Mutating a nanobody against a Flavobacteriaceae HIT family protein

Target, the HIT family protein: MLQNCRRRQFFGFSNLNPNAKGHTLCIPKQEINKIFDINDDLYLGLMAFAKKIAIALEKSVPCKRIGMAVIGLEVPHAHVHLIPLNEMNEMRFENKVTLTPEEFLALVATIQGNL

Starting nanobody: QVQLAESGGGLVQPGGSLRLSCSASGGFFLGYVMGWYRQAPGKQRELVASIQELLGITTNYADSVKGRFTISRDNVEKRVYLEMNNLKPEDTAVYYCNALNLLDNYWGQGTQVTVSS

Predicted complex (target, then binder):
């Protein structure tokens, strides 16, 4: 029950302009600019949701681990980055990879299947 | 729940133009990658174009439509558009609006586009 309530408060989606294959965003449905302005219950819920998505990501994308970052200077809506990592450069937002539309859709389907 | 409704399809001659519109209701519109797909008779449904806006505007297009089609979205009116220029007979299909994230995958009922002389 509590898990279902937190799931309804958040979105997870794959980034169309990713740092690495599987770069994923987790966001609260509530529009709050700064991550640390979120009330404690919603903040803890967001982190738990992001962990659940990260577990699915690790099953879905070959990687050494899933990196996590919250930045938020360029987008005025709090969000958590989850990035499959093999090298530190994948945490640098200047580095992008391209997926074809077919690769993107297949990736989303794989992640959905592991949720 | 998100409900999607397409409009703007029709019959057009080769070289002509159409603008498809998709209205979205319900849900958090920015939380989706919005897309246009098409399905021609006897073929599988294929991605035409997609757009994601949370991290700035990112678009993606099938090779067959690059330079001719443009996807856009209006987050205030919760609409997605497909501007189709220089239409060819091979563009004939039912066009579907789609809203996708890791939890949800919603489809409209489709709008017919027919390109013939």
């Amino acid at each position: 029950m509590l898990q279902n309530c937190r799931r309804r408060q958040f979105f997870g989606f794959s980034n169309l302009n990713p740092n690495a294959k599987g770069h994923t965003l987790c966001i609260p449905k509530q529009e709050i600019n700064k991550i640390f302005d979120i009330n404690d219950d919603l903040y803890l819920g967001l982190m738990a949701f992001a962990k659940k998505i990260a577990i699915a990501l690790e099953k879905s994308v070959p990687c050494k681990r899933i990196g996590m970052a919250v930045i938020g200077l360029e987008v005025p809506h709090a969000h958590v980055h989850l990035i499959p990592l093999n090298e530190m450069n994948e945490m640098r937002f200047e580095n992008k990879v391209t997926l074809t539309p077919e690769e993107f859709l297949a990736l989303v389907a794989t992640i959905q299947g592991n949720l | 729940q998100v409900q999607l409704a397409e409009s703007g399809g029709g019959l057009v001659q080769p070289g002509g133009s159409l603008r498809l519109s998709c209205s979205a209701s319900g849900g958090f519109f920015l939380g989706y990658v919005m897309g246009w797909y098409r399905q021609a008779p006897g073929k599988q449904r294929e991605l035409v174009a997609s757009i994601q806006e949370l991290l700035g505007i990112t678009t993606n297009y099938a090779d067959s439509v690059k330079g001719r089609f443009t996807i856009s979205r209006d987050n205030v009116e919760k609409r997605v558009y497909l501007e189709m220029n220089n239409l060819k007979p091979e563009d004939t299909a039912v066009y579907y609006c789609n809203a996708l994230n890791l939890l949800d995958n919603y489809w409209g009922q489709g709008t017919q586009v027919t390109v013939s002389s």

The site combines target strands (F11 to S14, L25, I27), loops (L16, V75 to H79) and helices (F49, P101 to Q112). Every structure and binding outcome here comes from computation, with nothing measured. Numbering is sequential, not an antibody scheme. Mutations are always in the nanobody, and each mutant is compared with the parent sequence, the best so far.

1. Nanobody L55 touches target L25, V75 and H79, N101 meets target F13 and Q112, and L103 touches target F49. How do L55M, N101D and L103N look for binding? Result: Very poor; predicted binding deteriorates sharply. No reliable complex emerges. Charge and polarity beside aromatic rings may be costly.

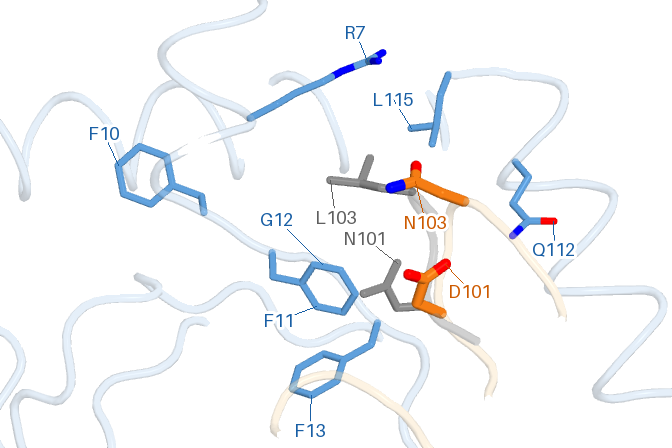
L103N and N101D near target F11, F13 and Q112, with old side chains gray, new ones orange and target residues blue. These views use one predicted model apiece and draw its polar contacts as dashes; the description keeps to bonds found in a majority of the models.

2. Nanobody G31 grazes target F11 and F13, Q52 hydrogen-bonds to the target backbone at S14 and L16, and N101 touches target F13. What do G31V, Q52L and N101I do to affinity? Result: They greatly reduce predicted affinity, leaving the pose uncertain. Leucine cannot make glutamine's side-chain hydrogen bonds, one possible cause.

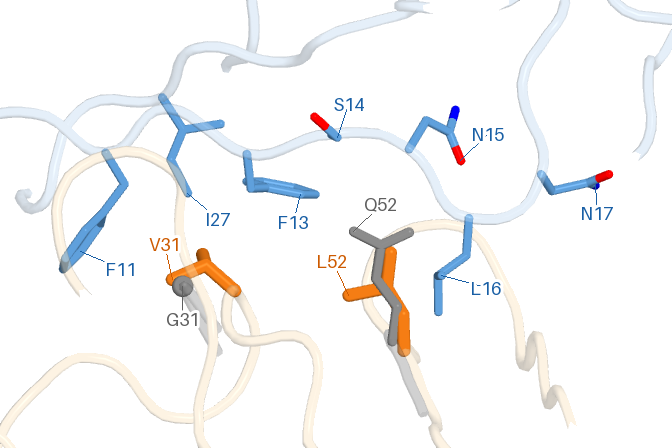
Q52L and G31V near target F11, S14 and L16.

3. Nanobody G31 hardly reaches the target, while L100 touches target V108. Assume G31L and L100I are introduced. Is binding predicted to drop? Result: Yes. I100 keeps its partner. L31 reaches target F11 and I27, but nanobody F28 loses I27, suggesting that the two compete for space.

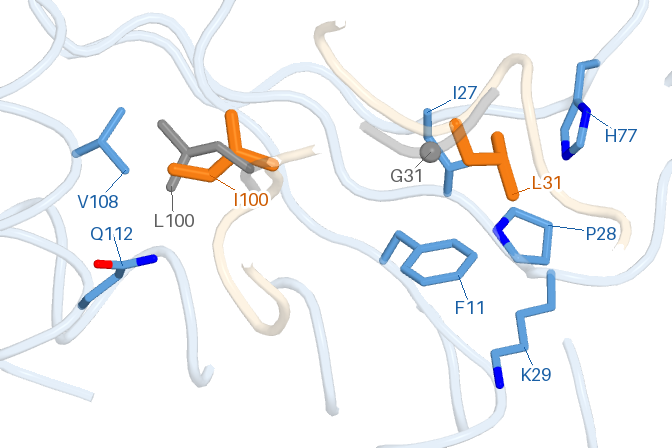
G31L and L100I near target F11, I27 and V108.

4. Nanobody G31 and I51 only brush the target. L102 bonds backbone to backbone with target G12 and touches F13, V108 and I111. How do G31V, I51D and L102V look? Result: Predicted binding deteriorates badly, with no dependable pose. Valine may underfill the space around L102, or aspartate may disturb the nanobody's fold.

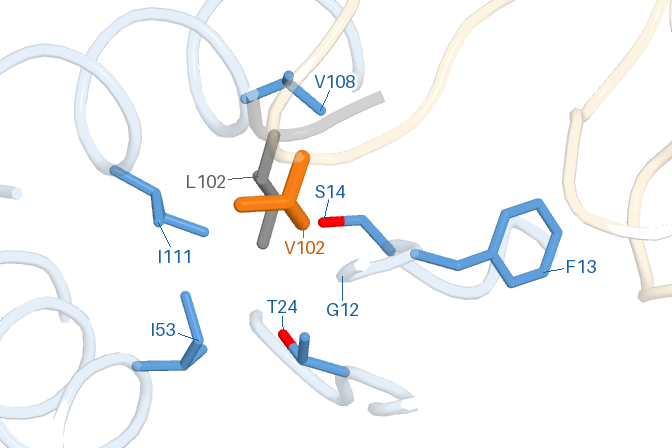
L102V near target G12, F13 and I111.

5. Nanobody V33 touches target L16, and E53 has no lasting partner. What do V33L and E53N do to affinity? Result: They raise predicted affinity, and both carry forward. L33 now meets target F104, plausibly through its longer reach, while N53 stays free. Nanobody L103 gains contact with target R8, and D104 forms a salt bridge to it. Either mutation could be responsible.

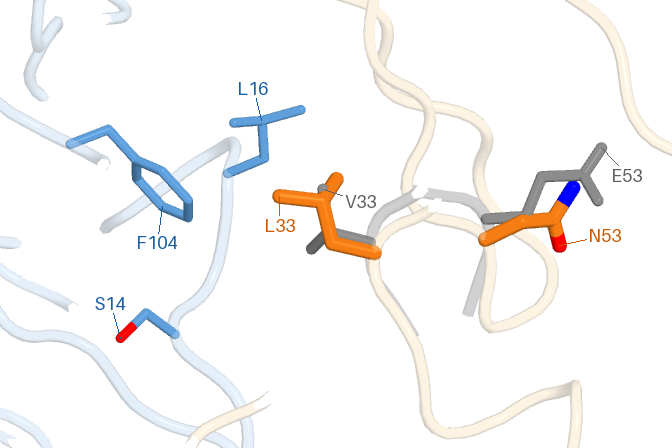
V33L and E53N near target L16 and F104.

6. Nanobody L55 touches target V75, L102 lies against target G12, F13 and I111, and D104 pairs with target R8. With L55S, L102G and D104L, is binding predicted to drop? Result: Yes, steeply, and the model finds no convincing arrangement. Stripping away two hydrophobic side chains and a salt bridge probably removes too much support.

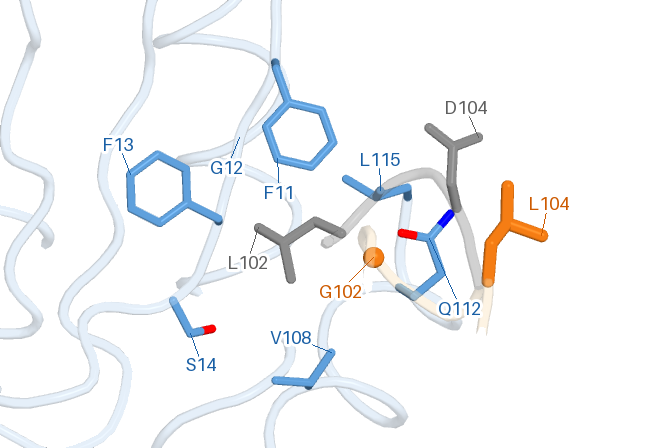
L102G and D104L near target G12, F13 and Q112.

7. Nanobody F28 touches target F11, I27, K29 and H77, while L102 sits against target G12, F13 and I111. How do F28Y and L102F look? Result: Very poor for predicted binding. F102 reaches more target residues, including S14, T24 and I53, but Y28 loses I27 and H77, and the R8 salt bridge disappears. The larger ring may push neighboring contacts out of place.

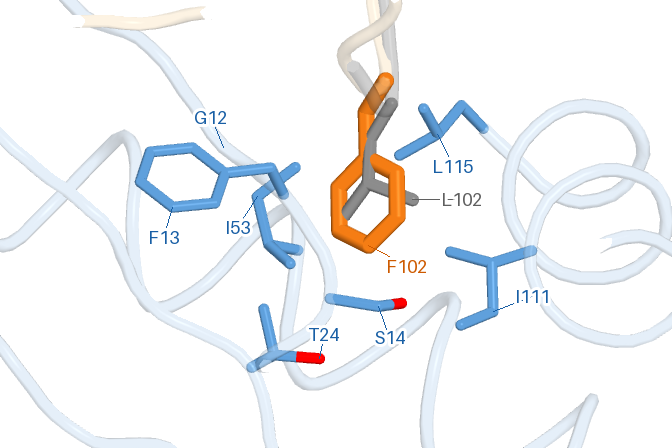
L102F near target G12, T24 and I53.

8. Nanobody F28 rests on the target patch around F11 and I27, G31 skims target F13, and S50 skims target L16. What do F28L, G31A and S50Y do to affinity? Result: Predicted affinity rises, making this the parent sequence. L28 keeps the old partners, A31 touches target F11, and Y50 spans target L16, P101, F104 and L105. Covering that hydrophobic surface likely helps, though no mutation is tested alone.

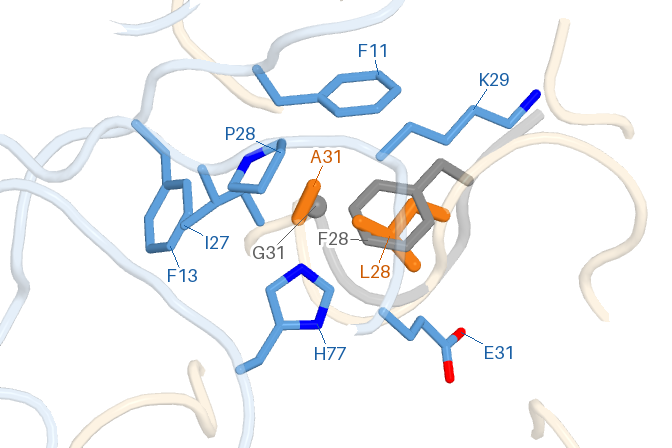
F28L and G31A near target F11, I27 and H77.

9. Nanobody L33 touches target L16 and F104, N101 meets target F13 and Q112, and L102 lies along target G12. Given L33I, N101R and L102I, is binding predicted to drop? Result: Yes, heavily, with no trustworthy pose. Arginine may be too bulky, and isoleucine, which branches nearer the backbone than leucine, may fit poorly.

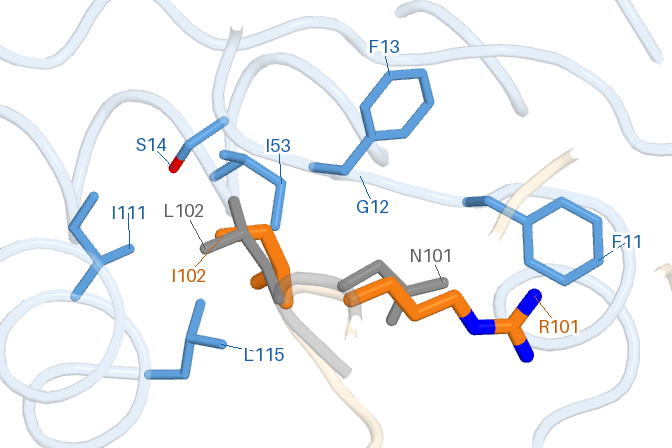
L102I and N101R near target G12, F13 and I111.

10. Nanobody L54 touches target F13, L25 and V75, T58 touches target L16, and N101 touches target F13. How do L54M, T58R and N101H look? Result: Predicted binding deteriorates greatly. On the target, M54 trades L25 and V75 for I27 and H77, R58 adds N17, and H101 shifts to F11. Nanobody L28 loses I27 and H77, perhaps displaced by the methionine.

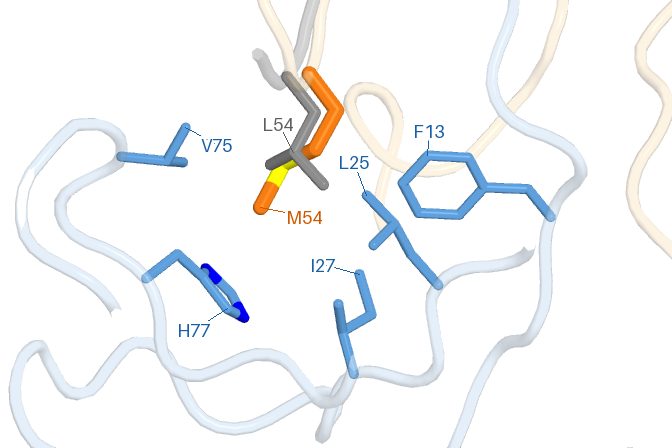
L54M near target F13, I27 and H77.

11. Nanobody L28 touches target F11, I27, K29 and H77, and Y50 covers target L16, P101, F104 and L105. What do L28I and Y50F do to affinity? Result: They reduce predicted affinity. F50 keeps tyrosine's partners, while I28 loses target I27 and H77, and nanobody L33 loses target L16. Poorer coverage around I27 may be the cause.

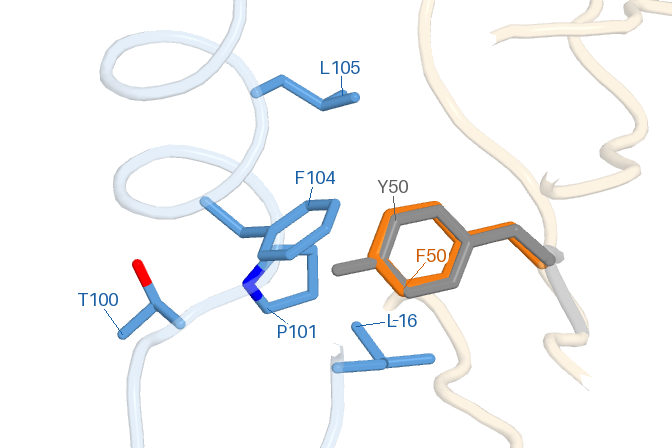
Y50F near target L16, P101 and F104.

12. Nanobody L28 and Y50 hold those same patches, and N101 touches target F13 while its backbone bonds to target Q112. Assume L28W, Y50L and N101S. Is binding predicted to drop? Result: No, it is predicted to rise, and all three carry forward. L50 gives up only target F104, and S101 preserves asparagine's contacts. W28 has no stable partner, but nanobody F29 takes over target F11 and I27 and adds F13. The loop appears to rearrange, which may explain the gain.

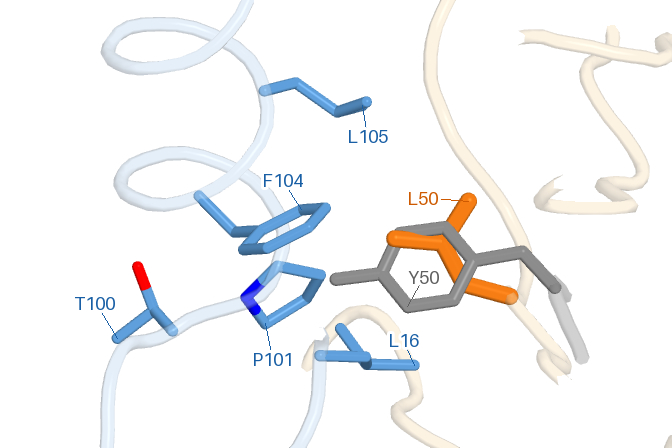
Y50L near target L16, P101 and L105.

13. Nanobody F29 touches target F11, F13, I27 and H77, while T59 and L100 only graze the target. How do F29M, T59W and L100M look? Result: Unremarkable, with predicted binding about unchanged, so the parent sequence stays. M29 keeps all but target H77, W59 remains peripheral, and M100 touches target V108. Methionine seems able to cover much of the ring's hydrophobic patch.

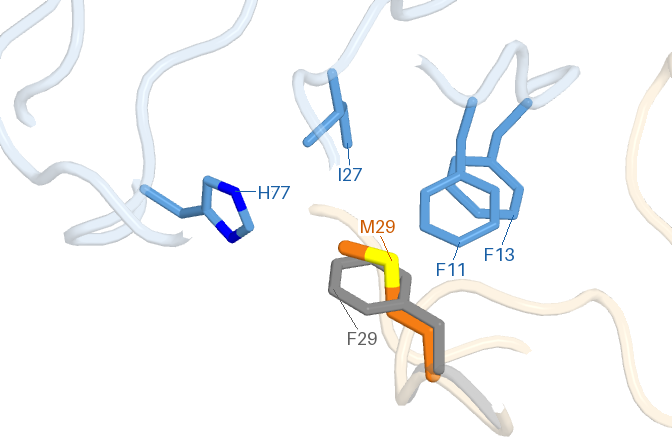
F29M near target F11, F13, I27 and H77.

14. Nanobody L50 touches target L16, P101 and L105, T58 touches target L16 and N17, and L102 touches target G12, I53 and I111. What do L50F, T58V and L102M do to affinity? Result: They sharply reduce predicted affinity. On the target, F50 adds F104, V58 loses N17, and M102 swaps I53 for F13 and S14. Nanobody F29 loses target F11, F13 and I27, probably outweighing the additions.

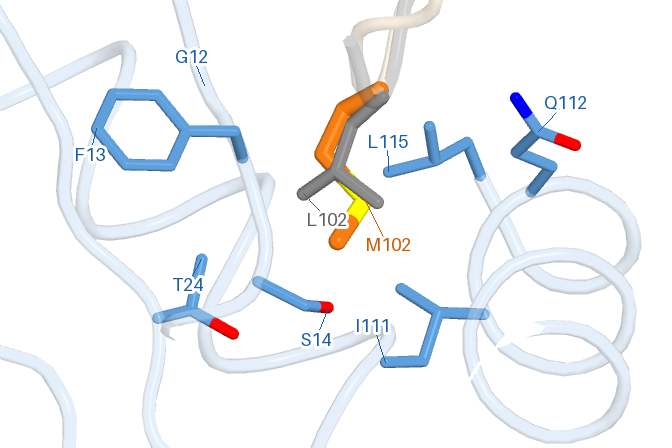
L102M near target G12, F13 and S14.

15. Nanobody L100 and D104 contact the target only lightly, while L103 touches target R7 and F49. With L100R, L103Q and D104T, is binding predicted to drop? Result: Yes. R100 and T104 remain marginal. Q103 leaves target R7 but hydrogen-bonds to the target backbone at F10 and G12. Burying a polar side chain beside target F11 and F49 may cost more than those bonds repay.

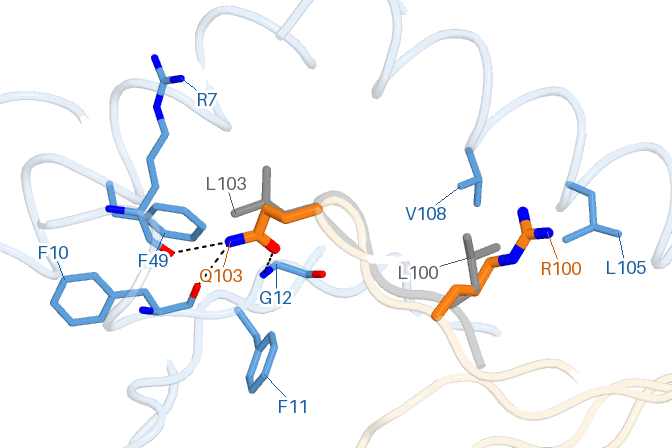
L103Q and L100R near target F10, G12, F49 and L105.

16. Nanobody A31 touches target F13, L54 touches target F13, N15 and L25, and L55 touches target L25, H79 and H81. How do A31G, L54G and L55W look? Result: Very poor; predicted binding falls far. Both glycines make little contact. W55 moves onto target F13, I27, V75 and H77, apparently displacing nanobody F29, although W28 regains some of that patch.

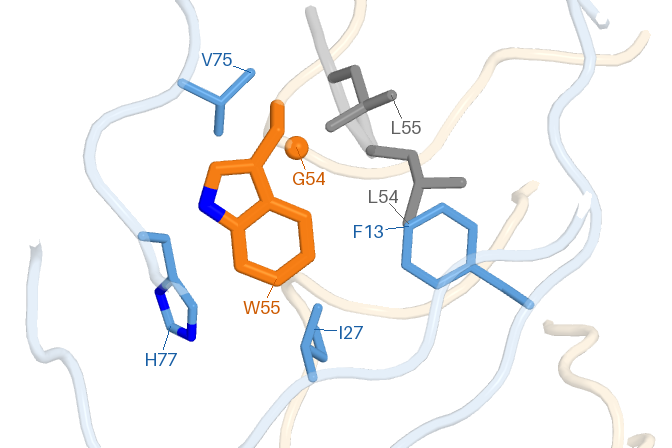
L55W and L54G near target F13, I27, V75 and H77, with the old binder laid onto the new pose.

17. Nanobody L100 grazes the target helix at V108, S101 touches target F13, and L102 touches target G12, I53 and I111. What do L100W, S101G and L102I do to affinity? Result: They greatly reduce predicted affinity. W100 settles against the helix, but G101 loses target F13 and I102 loses target I53. Nanobody F29 also leaves target F13, I27 and H77. Both backbone bonds survive, so altered packing is the likelier cause.

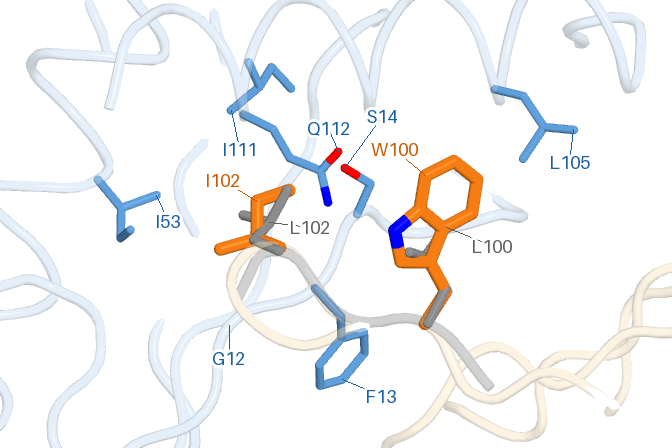
L102I and L100W near target G12, I53, L105 and I111.

The best design is mutant 12, carrying F28W, G31A, V33L, S50L, E53N and N101S. Its modelled interface is confident, and it is predicted to bind far better than the start.

Final nanobody: QVQLAESGGGLVQPGGSLRLSCSASGGWFLAYLMGWYRQAPGKQRELVALIQNLLGITTNYADSVKGRFTISRDNVEKRVYLEMNNLKPEDTAVYYCNALSLLDNYWGQGTQVTVSS

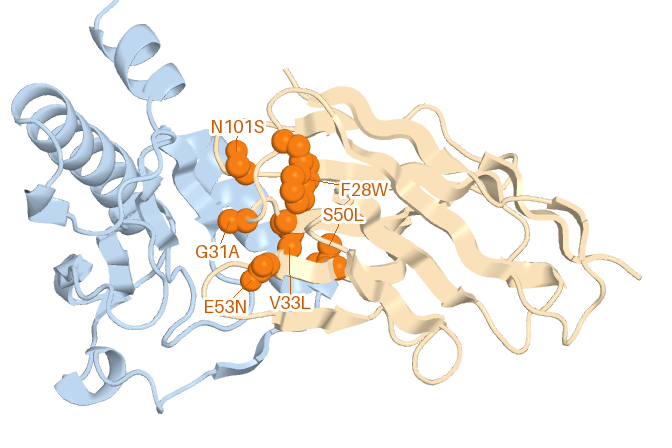
The final complex, with the target pale blue, the nanobody pale orange and side chains that differ from the start as orange spheres.

The predictions favor hydrophobic coverage secured by hydrogen bonds to the target backbone. Target F11, F13 and I27 suit phenylalanine or perhaps methionine at nanobody position 29, with a small alanine at 31. Nanobody leucines 54 and 55 cover target L25, while leucines 33 and 50 cover target F104, L16, P101 and L105. Nanobody Q52 bonds to target S14 and L16, and compact, polar S101 fits beside target F13. Nanobody L103 covers target F49, and L102 pairs with target G12 while reaching I53 and I111.

The predictions discourage replacing L102, since every mutant that does so fares far worse, though always alongside other mutations. They also argue against bulk or charge at nanobody 101, side chains larger than alanine at 31, polar replacements at 103, and added contacts that come at the expense of the target's F11 and I27 patch.